# Swapping side chains on a minibinder for a CheX-like protein

The target was a chemotaxis phosphatase CheX-like domain-containing protein from Bacillales, possibly just one domain of it.

Target sequence: MSTSKVISNLLNGMIHSINKVVPVSIQHSRPSMITVPYQQDQIAVLIGMTGELKGNILLDGDKQHFSSLGESMYGMYLEDDMLISFIGEVGNMIAGNLTTYISSEGVEMDITPPSVMTGETTLHNFKQAIHLPFEAAGIGQFSILVSIQQ

Starting minibinder, 68 residues: SKKYEKAARKKREFVATLKEVQKLKAAEKAAKGSERYKEISAKAKKKADEAQRILKQYAQAMVVWQYS

Folding the sequences together gives this model.
Amino acid sequence: MSTSKVISNLLNGMIHSINKVVPVSIQHSRPSMITVPYQQDQIAVLIGMTGELKGNILLDGDKQHFSSLGESMYGMYLEDDMLISFIGEVGNMIAGNLTTYISSEGVEMDITPPSVMTGETTLHNFKQAIHLPFEAAGIGQFSILVSIQQ
Amino acid sequence: SKKYEKAARKKREFVATLKEVQKLKAAEKAAKGSERYKEISAKAKKKADEAQRILKQYAQAMVVWQYS
Repeated sequence: MSTSKVISNLLNGMIHSINKVVPVSIQHSRPSMITVPYQQDQIAVLIGMTGELKGNILLDGDKQHFSSLGESMYGMYLEDDMLISFIGEVGNMIAGNLTTYISSEGVEMDITPPSVMTGETTLHNFKQAIHLPFEAAGIGQFSILVSIQQ
Repeated sequence: SKKYEKAARKKREFVATLKEVQKLKAAEKAAKGSERYKEISAKAKKKADEAQRILKQYAQAMVVWQYS
């Protein structure tokens, strides 16, 4: 499968996955390829990809936006360690849907356990990553990124 | 479908368990400085661990349902 077909499948899989997981209308911005280190100063969940497609998945957003997402899904305010756990599981749900989508296109991939990062971080290994900013109606803005190793 | 029903059950279970966690955390806060603090704090932690396990099961059930 060609590199441009892999990128197209990843982008479609990313869009599919956020629409499946996020319980409200999604409006995404124009996707782009990242050419500089990705700066994040909010909260993020990082998940590795293994198998035929190696790389990383990142979901980045404001803490208050993640809290609002949890309230939207459960009708309850999530705090502290429970919010951190929830953020990890949102990452798992998005990555799990992406894995299944990509597998249906004939590419085997699996995911690693999530790592939730708090505080300011500069991600130097995200050159050539697909960046998809999106707005969840009534909740807020997030970004999903997928980087591929060769 | 059966996959939807499983996800819905796990969601209800998570919400119910989380309510118990919030109740225990309120009791823990009220008991700060008392002889019972240690006991209540241990109960709150145990229930929070249970809620986190159920949240993981819910996330897994949701992925299974959403792709079927």

The site was mostly helical. The binder's first helix lay against a largely hydrophobic patch, formed by target Tyr74 and Met82 and the loop residues Met76 and Leu78. Its second helix ran past target Ser85, Glu89 and Met93 toward Asn97, Thr100 and Lys20.

All structures and outcomes here were predicted by a model rather than measured, and real binding may differ.

## Step 1: Lys11Glu

Swapping Lys11 for glutamate in the binder's first helix made the design rank worse. The lysine had hydrogen-bonded to the backbone of target Met73 and rested on Tyr74. Glutamate cannot donate such a bond, a plausible cause, though the variant could not be placed reliably.

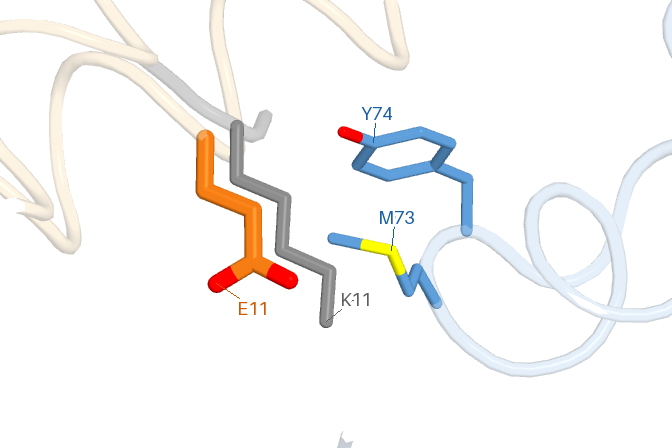
Lys11Glu beside target Met73 and Tyr74, with the old side chain gray, the new one orange and target residues blue. Throughout, dashed lines are the polar contacts of just the one model drawn; the text counts only contacts that most of the models share.

## Step 2: Gln52Lys

Gln52Lys, in the second helix, ranked better and became the running best. Glutamine had touched target Met82 and hydrogen-bonded to Ser85. Lysine gave up that bond but kept both neighbors and formed a salt bridge with target Asp81. Its long stem probably preserved the packing while delivering a complementary charge.

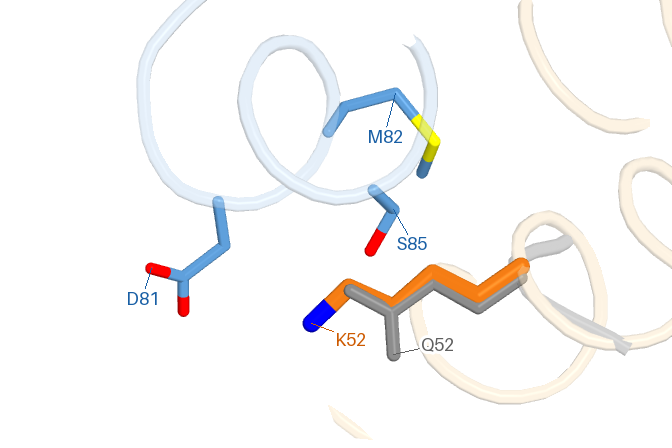
Gln52Lys with target Asp81, Met82 and Ser85.

## Step 3: Tyr58Arg

With Tyr58Arg in the second helix, the design ranked far worse. The binder's tyrosine had leaned on target Tyr74, whereas the arginine variant found no dependable position. Replacing an aromatic ring with a flexible, charged chain may have spoiled that fit.

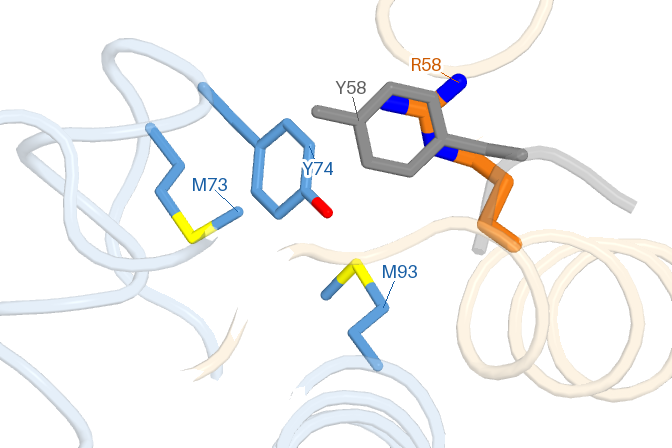
Tyr58Arg laid onto the earlier design's pose, near target Met73, Tyr74 and Met93.

## Step 4: Gln22Trp

The first-helix swap Gln22Trp ranked far worse. Tryptophan retained glutamine's contact with target Met76 and also reached Tyr77, while target Leu78 traded binder Leu18 for Phe14. The bulky ring may have disturbed packing along the loop, but these shifts hardly explain so large a drop.

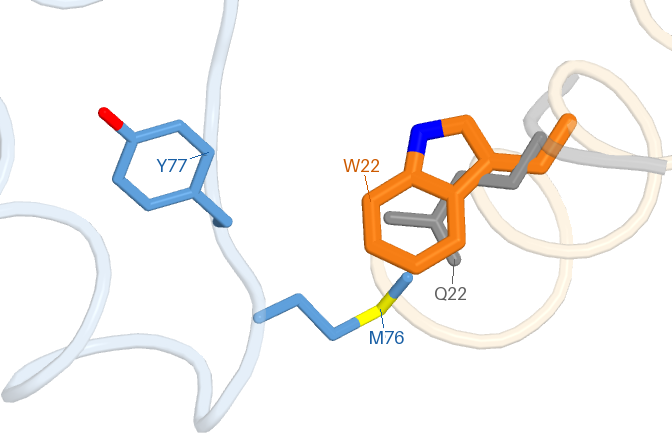
Gln22Trp next to target Met76 and Tyr77.

## Step 5: Met62Tyr

Met62Tyr, in the second helix, ranked worse. Like methionine, tyrosine lay against target Met93, and it also reached target Val21 and Lys20, bonding to the latter's backbone. However, binder Gln66 lost hydrogen bonds to that backbone and to target Asn97, and binder Lys56 lost its salt bridge with target Glu89. The new contacts apparently displaced more useful ones.

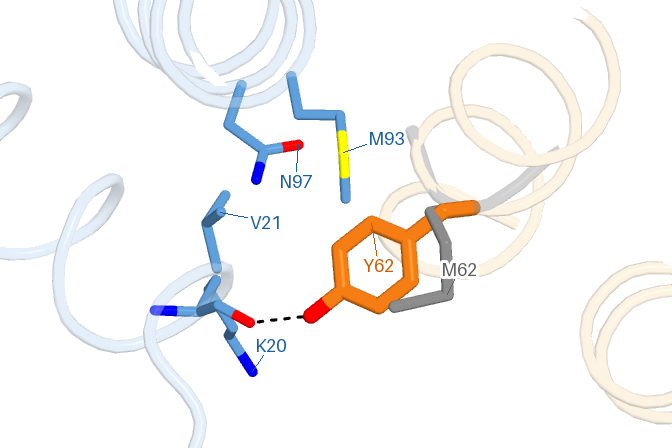
Met62Tyr among target Lys20, Val21, Met93 and Asn97.

## Step 6: Phe14Leu

The design ranked far worse with Phe14Leu in its first helix. Phenylalanine had spanned target Tyr74 and Met82, but leucine reached only Tyr74. Binder Leu18 gained contact with that tyrosine as Lys11 lost it, and binder Ala59 parted from target Glu89. Being hydrophobic seemed insufficient without the ring's reach.

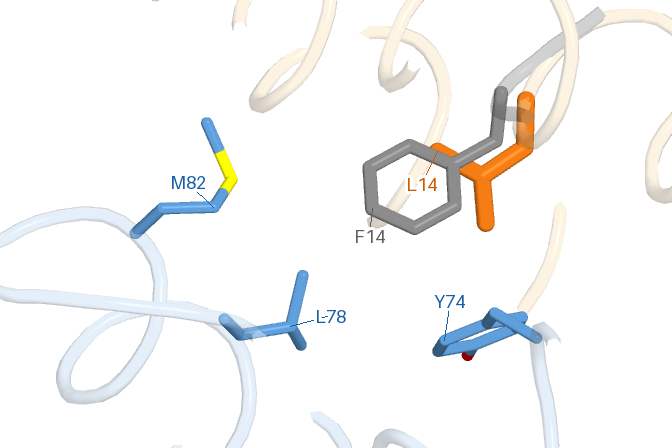
Phe14Leu with target Tyr74, Leu78 and Met82.

## Step 7: Lys52Trp

Lys52Trp ranked far worse than the running best. The second-helix lysine had paired with target Asp81 while lying along Met82 and Ser85. With tryptophan, the modelled arrangement was uncertain. Losing the charge and adding rigid bulk could both have contributed.

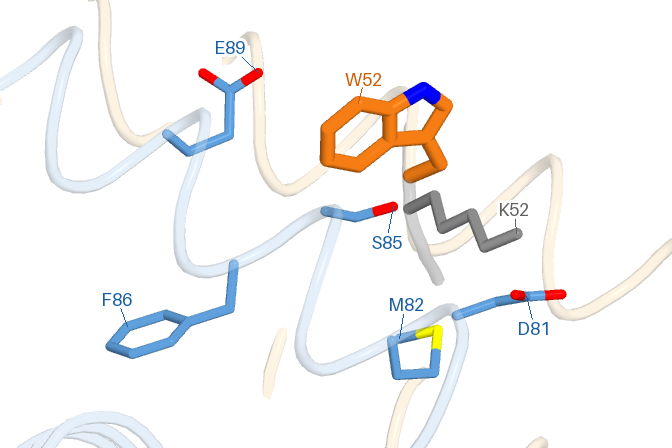
Lys52Trp amid target Asp81, Met82, Ser85, Phe86 and Glu89.

## Step 8: Phe14Arg

Back on the first helix, Phe14Arg ranked far worse. The ring that covered target Tyr74 and Met82 was gone, and no trustworthy complex emerged. Burying a charge is costly, and together with the leucine result this suggested a need for a broad, nonpolar side chain.

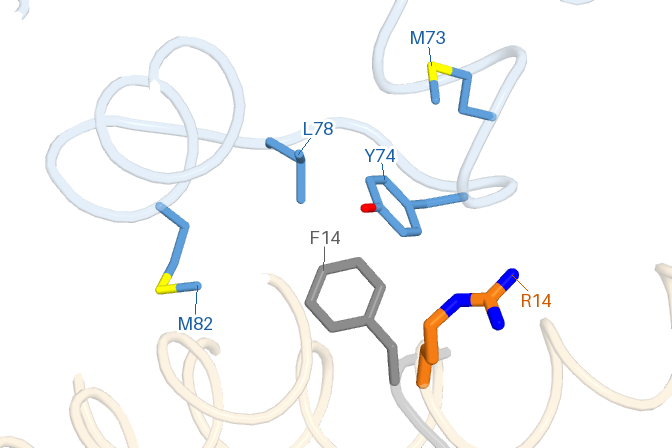
Phe14Arg near target Met73, Tyr74, Leu78 and Met82.

## Step 9: Tyr58His

Tyr58His ranked better and joined Lys52 in the running best. Histidine stayed against target Tyr74 and added a hydrogen bond to it. Elsewhere, binder Phe14 gained contact with target Leu78, and binder Gln66 lost a bond to the backbone of target Lys20. Unlike arginine, histidine offers its polar atoms on a compact aromatic ring, which may be why it suited this spot.

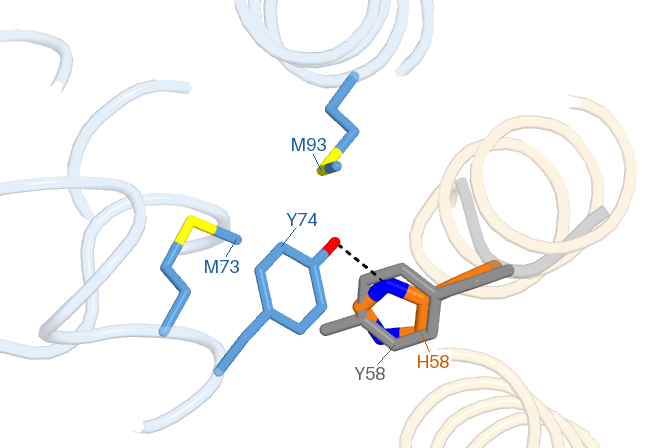
Tyr58His with target Met73, Tyr74 and Met93.

## Step 10: Ala51Arg

The second-helix variant Ala51Arg ranked far worse. Alanine's methyl group had sat against target Met82, and the model could not settle on a placement once it was replaced. A long, charged side chain was probably hard to accommodate beside that methionine.

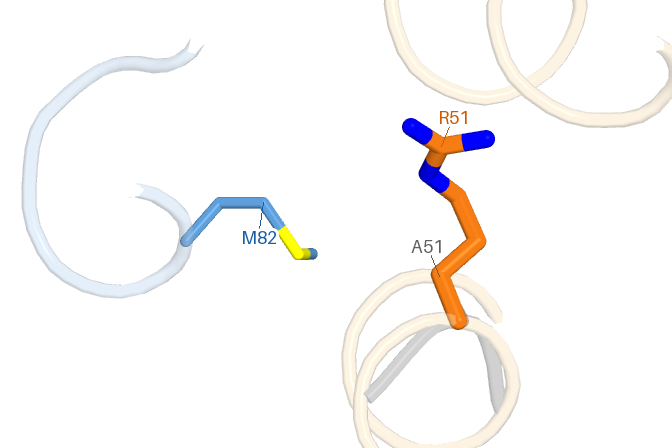
Ala51Arg superposed on the earlier design's pose, beside target Met82.

## Step 11: Tyr67Asn

Near the end of the second helix, Tyr67Asn ranked better and was carried forward with Lys52 and His58. Although the tyrosine had touched target Thr100 and Tyr101 in the starting design, it had no consistent partner in the running best. Asparagine hydrogen-bonded to target Asn97 and rested on Thr100, while binder Gln66 regained hydrogen bonding with target Lys20. The smaller amide may have helped seat this end of the helix.

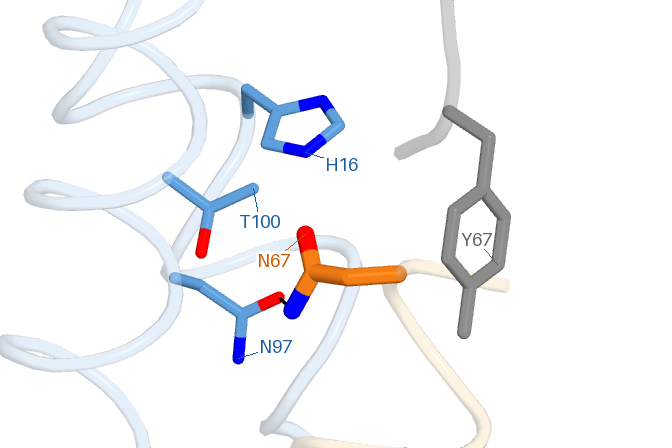
Tyr67Asn with target His16, Asn97 and Thr100, the old binder laid onto the new pose.

## Step 12: Ala51Tyr

Ala51Tyr left the design ranking worse. Tyrosine kept alanine's contact with target Met82 and bonded to its backbone. Binder Leu18, Val21 and Gln22 also picked up contacts with target Leu78, Met82 and Tyr77, respectively. Yet binder Phe14 came away from target Leu78 and Met82, and binder Lys52 no longer nestled against target Asp81. As with arginine, size was the likely problem, here at the expense of important neighbors.

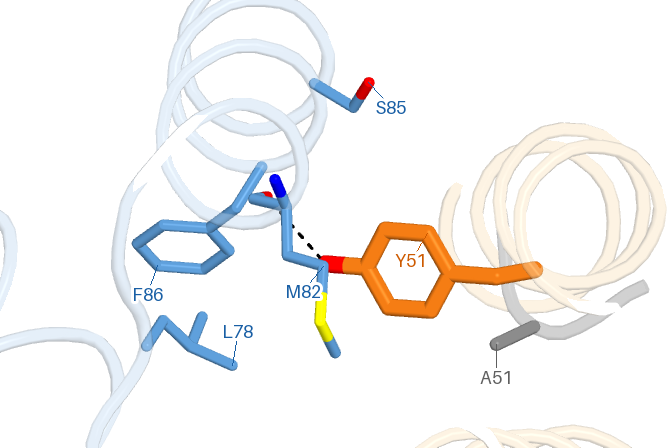
Ala51Tyr among target Leu78, Met82, Ser85 and Phe86.

## Step 13: Ala48Ser

Ala48Ser, in the second helix, ranked about the same and was not kept. Alanine had only grazed target Met82, and serine merely brushed Asp81 and Met82. A small change at the rim presumably had little to act on.

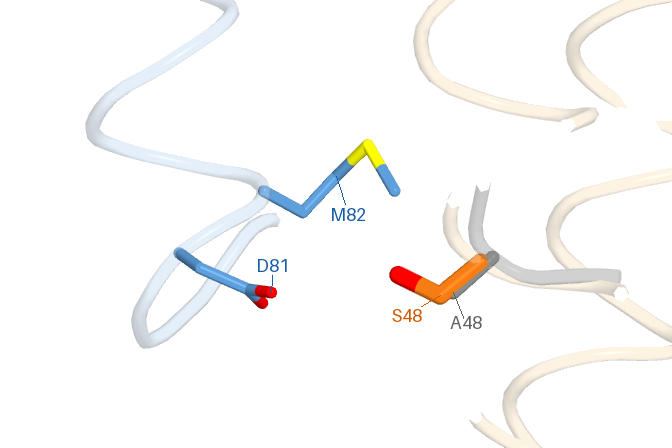
Ala48Ser near target Asp81 and Met82.

## Step 14: His58Ile

With His58Ile, the design ranked far worse. Histidine had both pressed against and hydrogen-bonded to target Tyr74, which isoleucine scarcely reached. The backbone of binder Gln66 also lost its bond to target Lys20. Since tyrosine and histidine each outranked a nonaromatic replacement, a flat ring appeared to matter here.

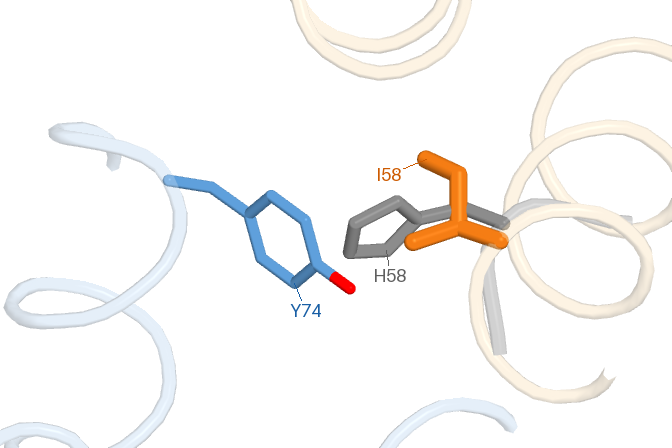
His58Ile opposite target Tyr74.

## Step 15: Ala59Ser

The ranking was essentially unchanged by Ala59Ser, so alanine stayed in the second helix. Both side chains fitted against target Glu89 and Met93, and serine added a hydrogen bond to Glu89. That bond may only have repaid the cost of taking polar groups out of water.

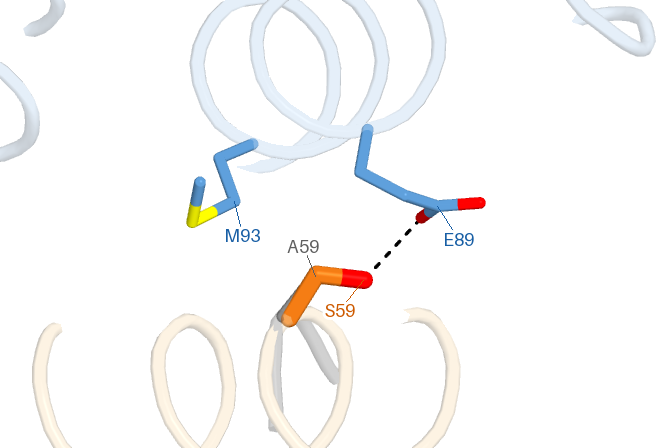
Ala59Ser with target Glu89 and Met93.

## Step 16: Gln22Glu

Gln22Glu ranked about level with the running best and was set aside. Either side chain only skimmed target Met76 and Tyr77 from the first helix. This edge position seemed to tolerate a new charge more readily than tryptophan's bulk.

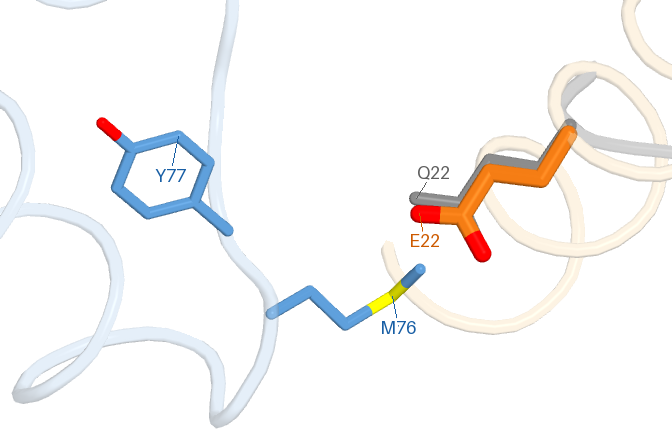
Gln22Glu beside target Met76 and Tyr77.

## The best design

The best design overall combined Gln52Lys, Tyr58His and Tyr67Asn. It ranked far better than the start, and its interface was predicted with confidence.

Final sequence: SKKYEKAARKKREFVATLKEVQKLKAAEKAAKGSERYKEISAKAKKKADEAKRILKQHAQAMVVWQNS

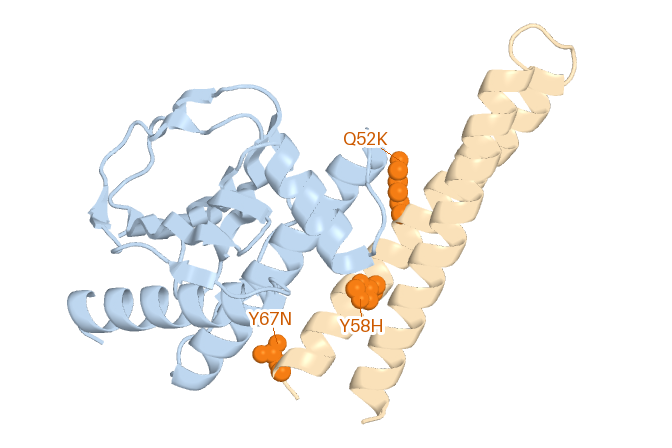
The whole final complex, with the target pale blue, the binder pale orange and the side chains that differ from the start as orange spheres.

## What this target wants from a binder

The predictions favored rings around target Tyr74: phenylalanine at binder position 14, extending to target Leu78 and Met82, and histidine at position 58, combining packing with a hydrogen bond. They also preferred lysine at binder position 11, by the backbone of target Met73, lysine at 52, opposite target Asp81, and asparagine at 67, beside target Asn97.

Binder Val15, Leu18, Leu55 and Val63 supplied further nonpolar packing, while Lys56 paired with target Glu89 and Gln66 bonded to target Lys20 and Asn97. These binder positions were never varied, so their preferences remain untested.

The rankings argued for keeping binder position 51 small and 62 as methionine, and for avoiding tryptophan at 22 or 52, glutamate at 11, and the loss of either ring at 14 or 58. Conservative swaps at 22, 48 and 59 made little difference. Added contacts alone were a poor guide, since the bulky swaps that made them cost neighboring residues their own and ranked worse.